# A nanobody against a Spizellomyces MEKHLA domain

The target is a MEKHLA domain-containing protein from Spizellomyces, possibly just one domain of it. Its site combines a largely hydrophobic pocket, lined by strands, with surrounding loops and helices rich in charged residues.

Target sequence: MWYHTPTTLGNVHRAIVSFHHYFNQTLVPFTARPSKNELLKVADTVYALPFIFLTHTGTPTGGHDPIYNFGNEKALSVFGRTPAELLQFPSRLSAGPDERTRREDFMREVAVKGCVKDYDCIRVKKDGSPLKMWDGYVWNVRDESGEIVGQAAMFKKWQDQ

Starting nanobody: QVQLQESGGGLVQAGGSLRLSCAASGRTFSDLNFGWYRQAPGKERELVATISYEGFTHYADSVRGRFTIARDNAKNTVYLQMNSLNPEDTAVYYCNAIEDVSMFAPIIQYWGQGTQVTVSS

Here is the predicted structure of the unmutated complex.
Amino acid sequence: MWYHTPTTLGNVHRAIVSFHHYFNQTLVPFTARPSKNELLKVADTVYALPFIFLTHTGTPTGGHDPIYNFGNEKALSVFGRTPAELLQFPSRLSAGPDERTRREDFMREVAVKGCVKDYDCIRVKKDGSPLKMWDGYVWNVRDESGEIVGQAAMFKKWQDQ
Amino acid sequence: QVQLQESGGGLVQAGGSLRLSCAASGRTFSDLNFGWYRQAPGKERELVATISYEGFTHYADSVRGRFTIARDNAKNTVYLQMNSLNPEDTAVYYCNAIEDVSMFAPIIQYWGQGTQVTVSS
Repeated sequence: MWYHTPTTLGNVHRAIVSFHHYFNQTLVPFTARPSKNELLKVADTVYALPFIFLTHTGTPTGGHDPIYNFGNEKALSVFGRTPAELLQFPSRLSAGPDERTRREDFMREVAVKGCVKDYDCIRVKKDGSPLKMWDGYVWNVRDESGEIVGQAAMFKKWQDQ
Repeated sequence: QVQLQESGGGLVQAGGSLRLSCAASGRTFSDLNFGWYRQAPGKERELVATISYEGFTHYADSVRGRFTIARDNAKNTVYLQMNSLNPEDTAVYYCNAIEDVSMFAPIIQYWGQGTQVTVSS
């Protein structure tokens, strides 16, 4: 499986642990200090979930470190993207000096609260067509020390527009 | 931030052709996804065609094979070539642009003012 790299397995596990931390729910059973086989089982379970599941990790704003993206099977199918295309998806385009107030307000809310529930958004599929997603969760991904290392999202509902 | 101006609408007889243009300004054109939507009186706005920043396209079933969406990044313009028009194509056509800079943040949509297309029988 393309996501069976040590880095991606670790990131998926951190996202699942963080989901439990923020929402007081267990999306996928996990252990705090997983073996390699436990990491594989968590990732394979997340990959097969009947929900859109997305995550990435990387340095905060201004950094140039690599940003790693993961999307489960449902996300790849719904967006019409291959794993390679998802990993190359621009997580940030070079921004002009323009204000991004609405996006910055949303990102600030997640940064302050750590999570958002009942989130709705519109995304764009590979062919440029719009996809509405809702019944969504967005949360910060924490490492073992509690440092924020990325973000994750899950959506239970979606529809082509 | 992004301004869209449609042109090229008008009156045309059934079976005829028309080309709509959408000029965009205010943002790097090549980073945007574009679409054409239409709205007939008393109906909901519906998707006609889209083109991603990568150039991949999508068409509504009702226009597939008759309409072609294209983008010209050098001229900051998106086109909708409409062939074999019929009266059911009569509507106000709107250009749409989508700014999508992060998988996890909401997209930003921009809309033009629309251009009328009327197809007479």

All structures and outcomes here are computed by structure prediction, not measured. Numbering runs sequentially along each chain, without an antibody scheme. Each trial mutates the parent, the best binder design so far, which carries forward unless a variant improves on it.

## The CDR2 edge and neighbouring loops

Trial 1 makes E54H in CDR2, where the glutamate forms a salt bridge with target R81. With this mutation, the binder is predicted to bind far less avidly. No reliable pose emerges, and a mostly neutral histidine probably cannot replace the charge pairing.

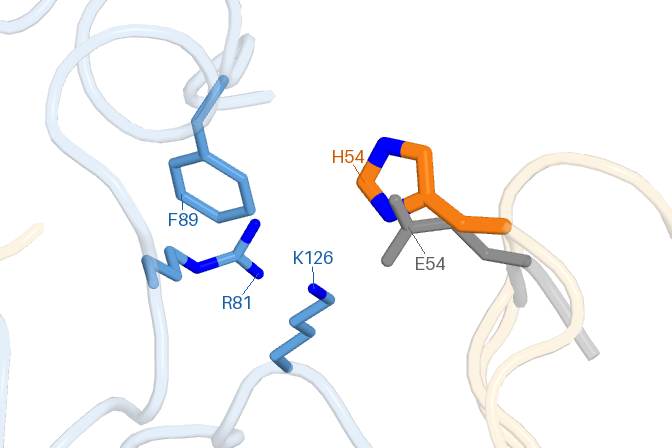
E54H near target R81, F89 and K126, with the old side chain gray, the new one orange and target residues blue. Here and below, any dashes link polar atoms that lie close in one sampled model; the description keeps to bonds found in a majority of the models.

Trial 2, E54Q+I108W, alters the same glutamate and a CDR3 isoleucine resting against target R103. By the model's reckoning, the variant is a much weaker binder than the parent. Its placement is uncertain. Losing the acid again is a plausible cause, although tryptophan's bulk may contribute.

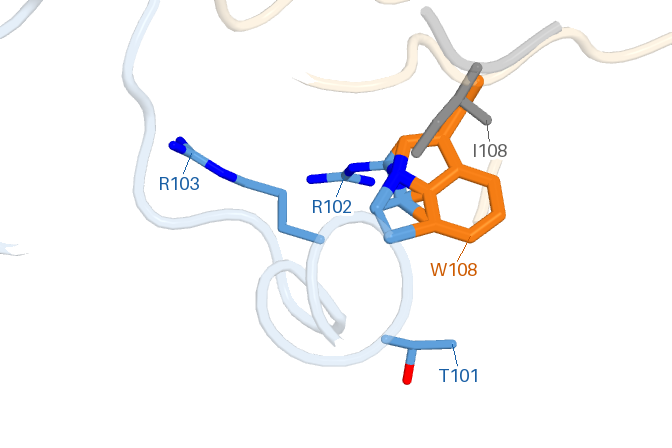
I108W beside target T101, R102 and R103.

Trial 3, Y53N+Q109S, changes residues that only graze target F89 and I122, respectively. As far as predicted binding goes, the pair is detrimental. Neither replacement keeps a steady contact, and binder D31 and V101 both leave target L93. The larger originals may help position the loops.

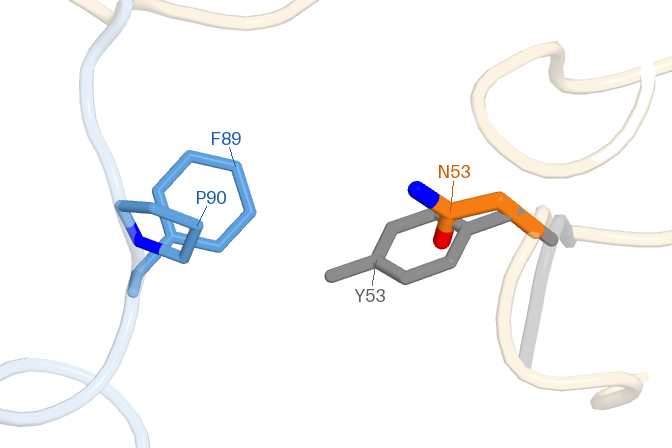
Y53N beside target F89 and P90.

Trial 4 makes D31L in CDR1, where the aspartate lies against target L93. The binder is expected to bind about as before. Leucine merely brushes target R92, so the extra hydrophobic surface apparently finds little to bury. The parent stays.

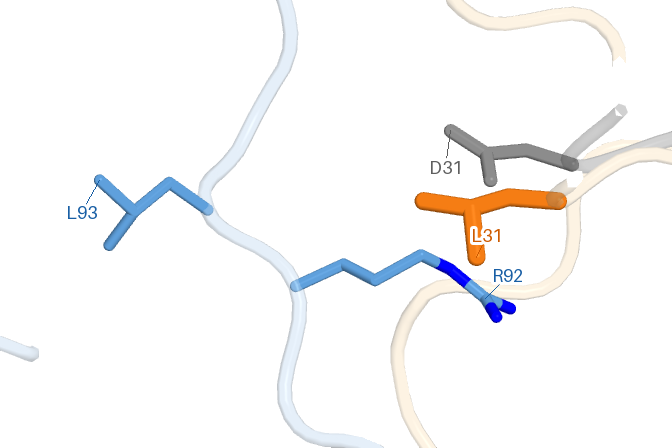
D31L beside target R92 and L93.

Trial 5, Y53R+P106L, replaces the tyrosine near target F89 and a CDR3 proline nestled against target F106 and Y119. The model rates this a much weaker binder than the parent and finds no dependable pose. Removing proline could loosen the loop, but the arginine may also be responsible.

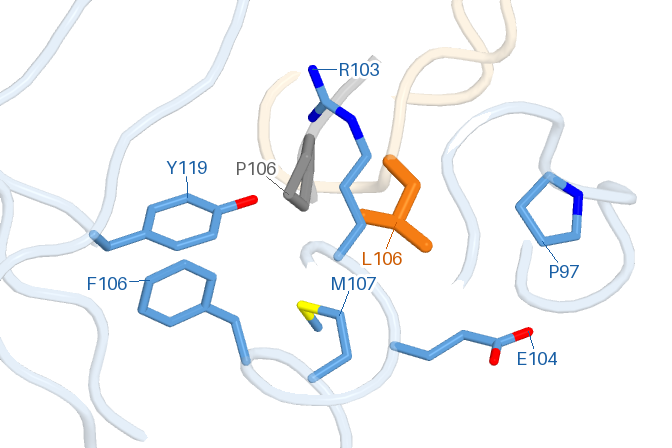
P106L among target residues including R103, F106, M107 and Y119.

## CDR3 and the pocket

Trial 6 makes E99L, removing a binder glutamate that pairs with target R103. For predicted binding, the mutation is beneficial, and the variant becomes the parent. Leucine settles against the target's own E99. Removing an acid near another acid may be worth more than the lost salt bridge.

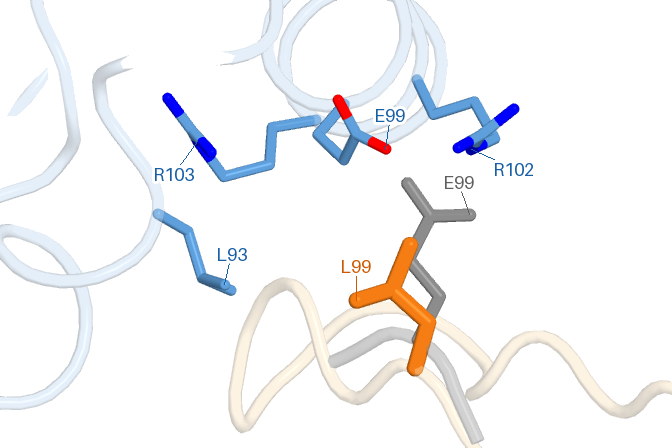
Binder E99L near target L93, E99, R102 and R103.

Trial 7 makes D100S+M103V. The aspartate touches target F89 and pairs with R123, while the methionine reaches target L54, Y68, F79, L86 and R123. With both mutations, the binder is predicted to bind more avidly, and they carry forward. Serine retains the contact with target F89. Valine packs against target L54, C121 and F155, and its backbone hydrogen-bonds to Y68 and Y119. Binder V101 also gains a backbone bond to target R123. The smaller side chains may let the loop seat better, though neither can be credited alone.

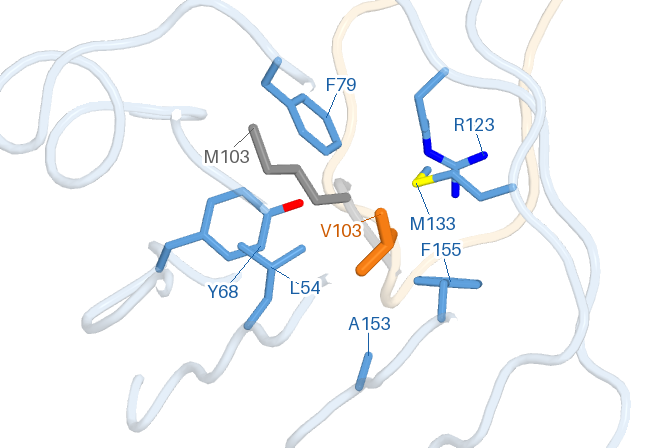
M103V among target residues including L54, Y68, F79 and F155.

Trial 8 makes V101H+P106V. The original valine contacts target D65 and R123, and the proline now rests on target R103 and F106. The model reckons this variant a weaker binder than the parent. Histidine hydrogen-bonds to target D65, but the new valine only skims target E104 and R123, and binder A105 loses its backbone bond to target Y119. One added polar contact seemingly cannot offset a less snug loop.

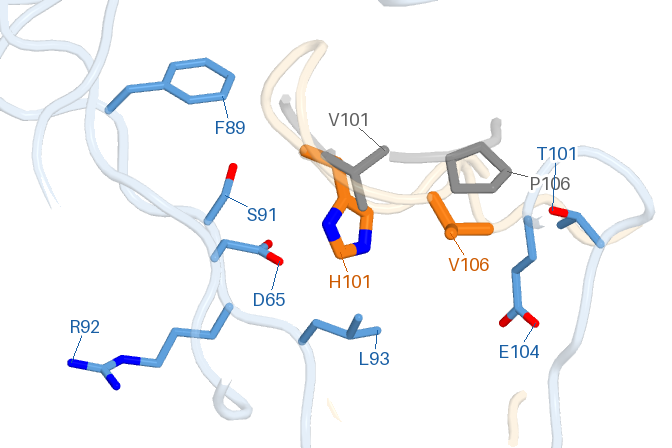
V101H+P106V near target residues including D65, R92, L93 and E104.

Trial 9, V101R+V103T, changes the valine beside target D65 and R123 and the valine against target L54, C121 and F155. In binding terms, the pair is predicted to be highly detrimental. Arginine sits close to the like charge of target R92, while threonine packs against Y68 instead of the former hydrophobic partners. Repulsion and a hydroxyl in a greasy pocket are both plausible costs.

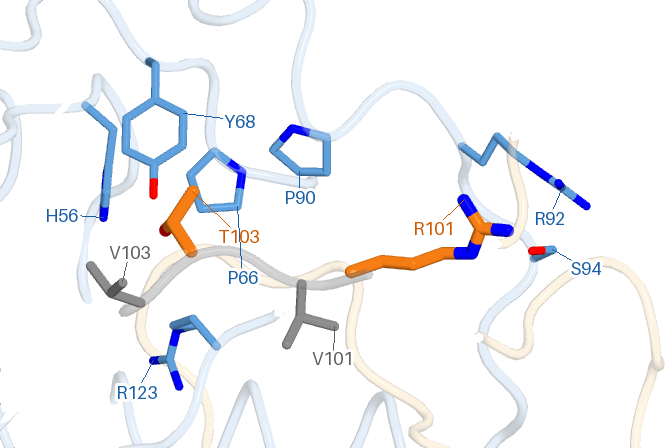
V101R+V103T near target residues including Y68, R92 and R123.

Trial 10, T57Q+P106Y, replaces a CDR2 threonine lightly touching target D127 and the proline against target R103 and F106. The binder is expected to bind far less avidly, and the model cannot place it with confidence. Three different replacements of this proline now accompany losses, suggesting that its compact, rigid ring matters, although each comes with another mutation.

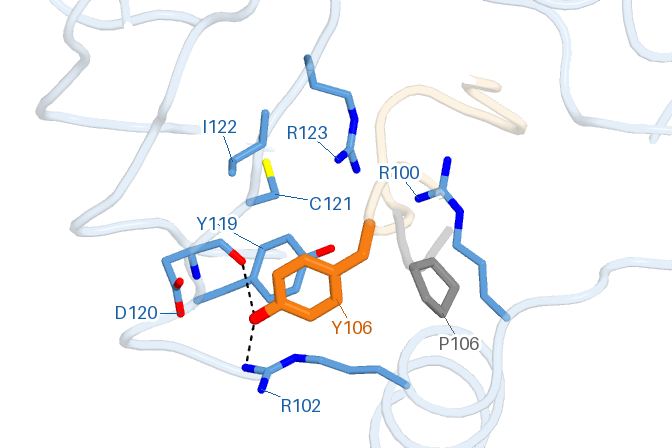
P106Y near target residues including R102, Y119, I122 and R123.

## The CDR2 contact strip and the CDR3 tip

Trial 11 makes T50Y+I51D. The threonine hydrogen-bonds to the backbone of target D127 and S129, and the isoleucine has marginal contact with target D127 and G128. By the model's reckoning, the variant binds far more weakly than the parent. No convincing pose appears. Tyrosine may crowd this close approach, and aspartate may disturb a position that usually faces the nanobody's core.

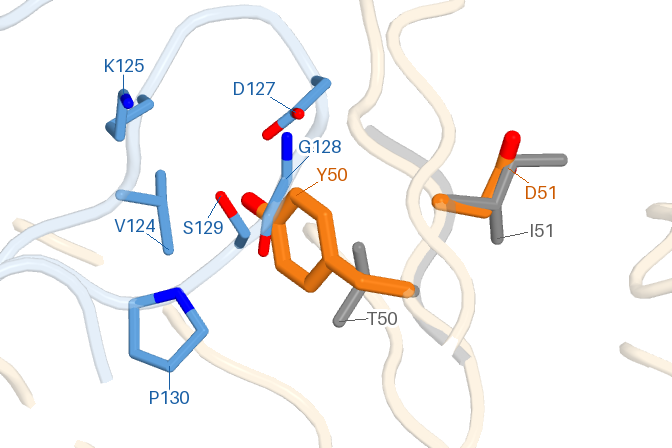
T50Y+I51D, laid onto the parent's pose, near target residues including D127, G128 and S129.

Trial 12, L99E+V103M, restores two starting residues while keeping binder S100. The leucine grazes target S94 and E99, and the valine contacts target L54, C121 and F155. The computed effect on binding is strongly detrimental. The restored glutamate lies near the target's E99, supporting the idea of repulsion. Methionine reaches target L54, Y68, F79 and F89, but binder V101 loses its backbone bond to target R123, so poorer loop seating may contribute.

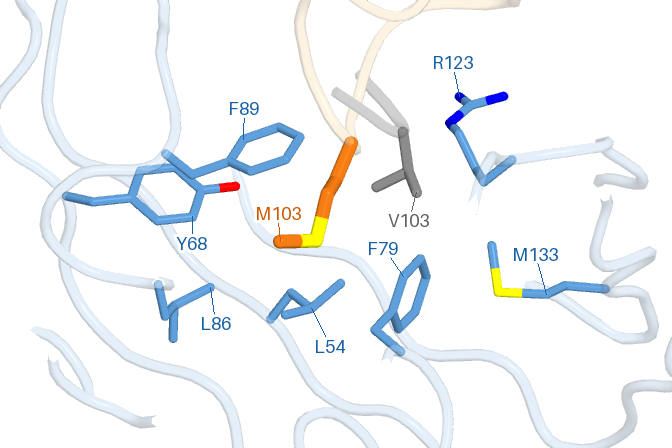
V103M among target residues including L54, Y68, F79 and F89.

Trial 13, V103I+A105N, enlarges the same valine and an alanine that touches target R103 and makes backbone bonds to Y119 and R123. The binder is predicted to bind much as before, so the parent stays. Isoleucine packs against target L54, F79 and L86, while asparagine keeps the R103 contact and the R123 bond. The pocket appears to tolerate another branched hydrophobic residue.

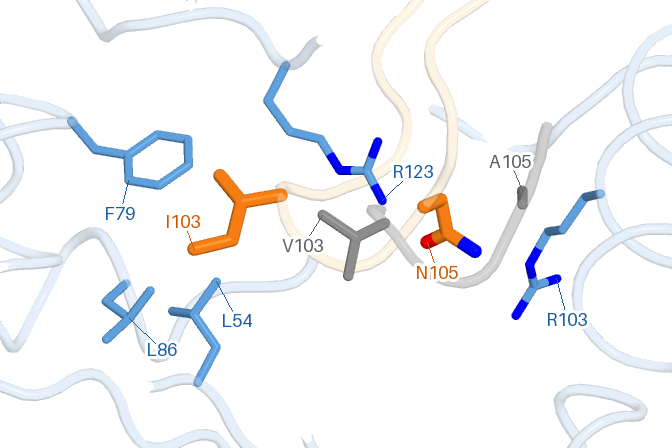
V103I+A105N near target L54, F79, L86, R103 and R123, with the parent laid onto the new pose.

Trial 14 makes S102F, where the serine fits against target Y68 and P90 and bonds through its backbone to R123. The model judges the variant a weaker binder than the parent. Phenylalanine keeps that bond but packs against target H56, P66 and R103, while binder V101 loses its own bond to target R123. The ring probably fits only by shifting the loop.

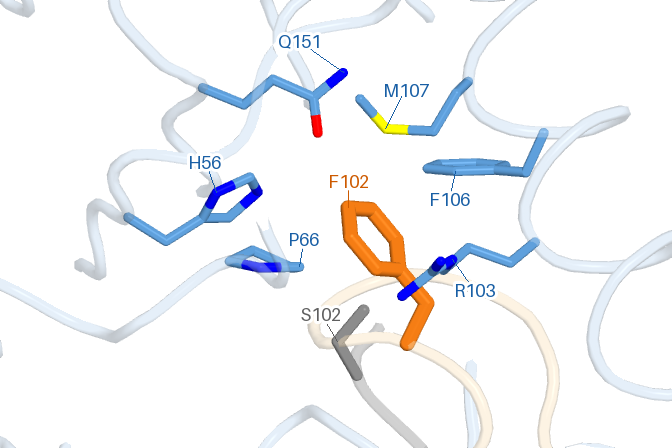
S102F near target residues including H56, P66 and R103, with the parent laid onto the new pose.

## The flanks of the site

Trial 15, S30M+S52L, changes a CDR1 serine with no consistent target contact and a CDR2 serine that hydrogen-bonds to the backbone of target K126 and touches D127. For binding, the pair is predicted to be severely detrimental, and the pose is unresolved. Leucine cannot supply the hydroxyl bond, making it the likelier cause, though methionine is not tested separately.

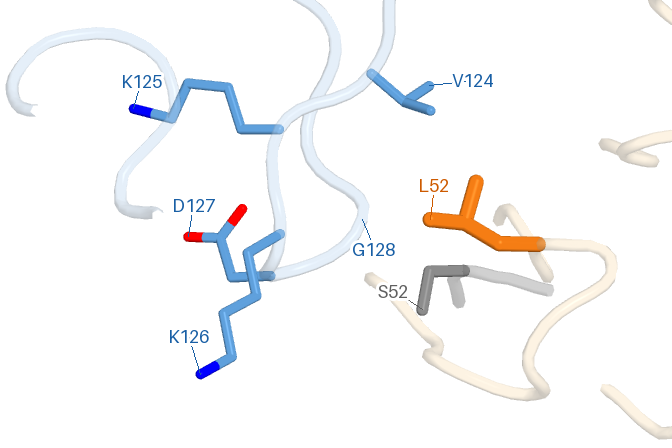
S52L beside the target segment from V124 to G128.

Trial 16 makes D31N+I107F. The aspartate now just brushes target R92 and L93, and the isoleucine lies against target I122. With these mutations, the binder is predicted to bind more avidly, and both are kept. Asparagine hydrogen-bonds to target S94. Phenylalanine retains the I122 contact and adds a backbone bond to target E104. Either new bond could explain the gain.

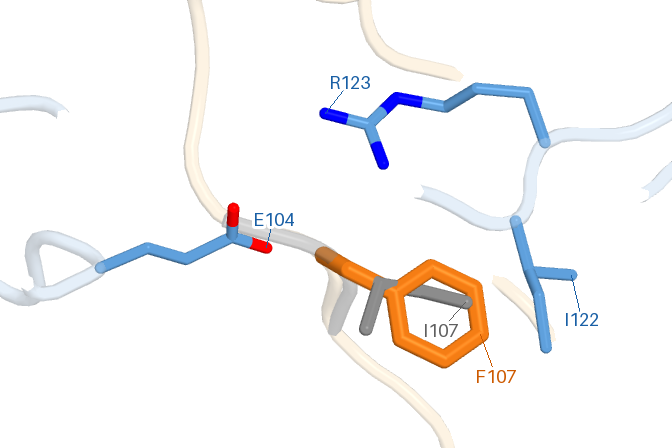
I107F beside target E104, I122 and R123.

## The interface as a whole

The best design carries D31N+E99L+D100S+M103V+I107F. It is predicted to bind far better than the starting nanobody, with a confidently modelled interface.

Final sequence: QVQLQESGGGLVQAGGSLRLSCAASGRTFSNLNFGWYRQAPGKERELVATISYEGFTHYADSVRGRFTIARDNAKNTVYLQMNSLNPEDTAVYYCNAILSVSVFAPFIQYWGQGTQVTVSS

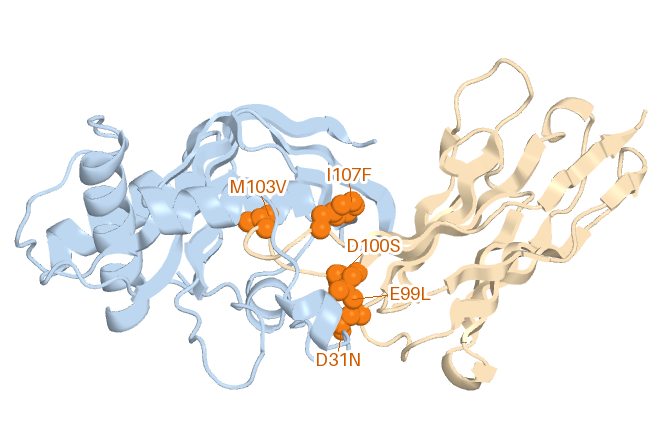
The whole final complex, with the target pale blue, the binder pale orange and side chains that differ from the start as orange spheres.

The predictions favor a CDR3 whose backbone hydrogen-bonds to target R123 and whose tip fills the pocket. Binder position 103 suits a branched hydrophobic residue, valine or isoleucine. Binder F104, never mutated, packs broadly against target L54, H56, V138 and their neighbours. Around this tip, the favored binder has leucine at 99, valine at 101, small serines at 100 and 102, and proline at 106. Asparagine at 31 and phenylalanine at 107 are favored as a pair.

In CDR2, the predictions favor an acid at 54 facing target R81, tyrosine at 53, and small hydroxyl side chains at 50 and 52 that bond to the target backbone between K126 and S129. They disfavor an acid at binder position 99 and bulk at 102. With less certainty, because these mutations come in pairs, they also disfavor a positive charge at 101, a polar residue at 103, large side chains at 50 or 52, and loss of the proline at 106.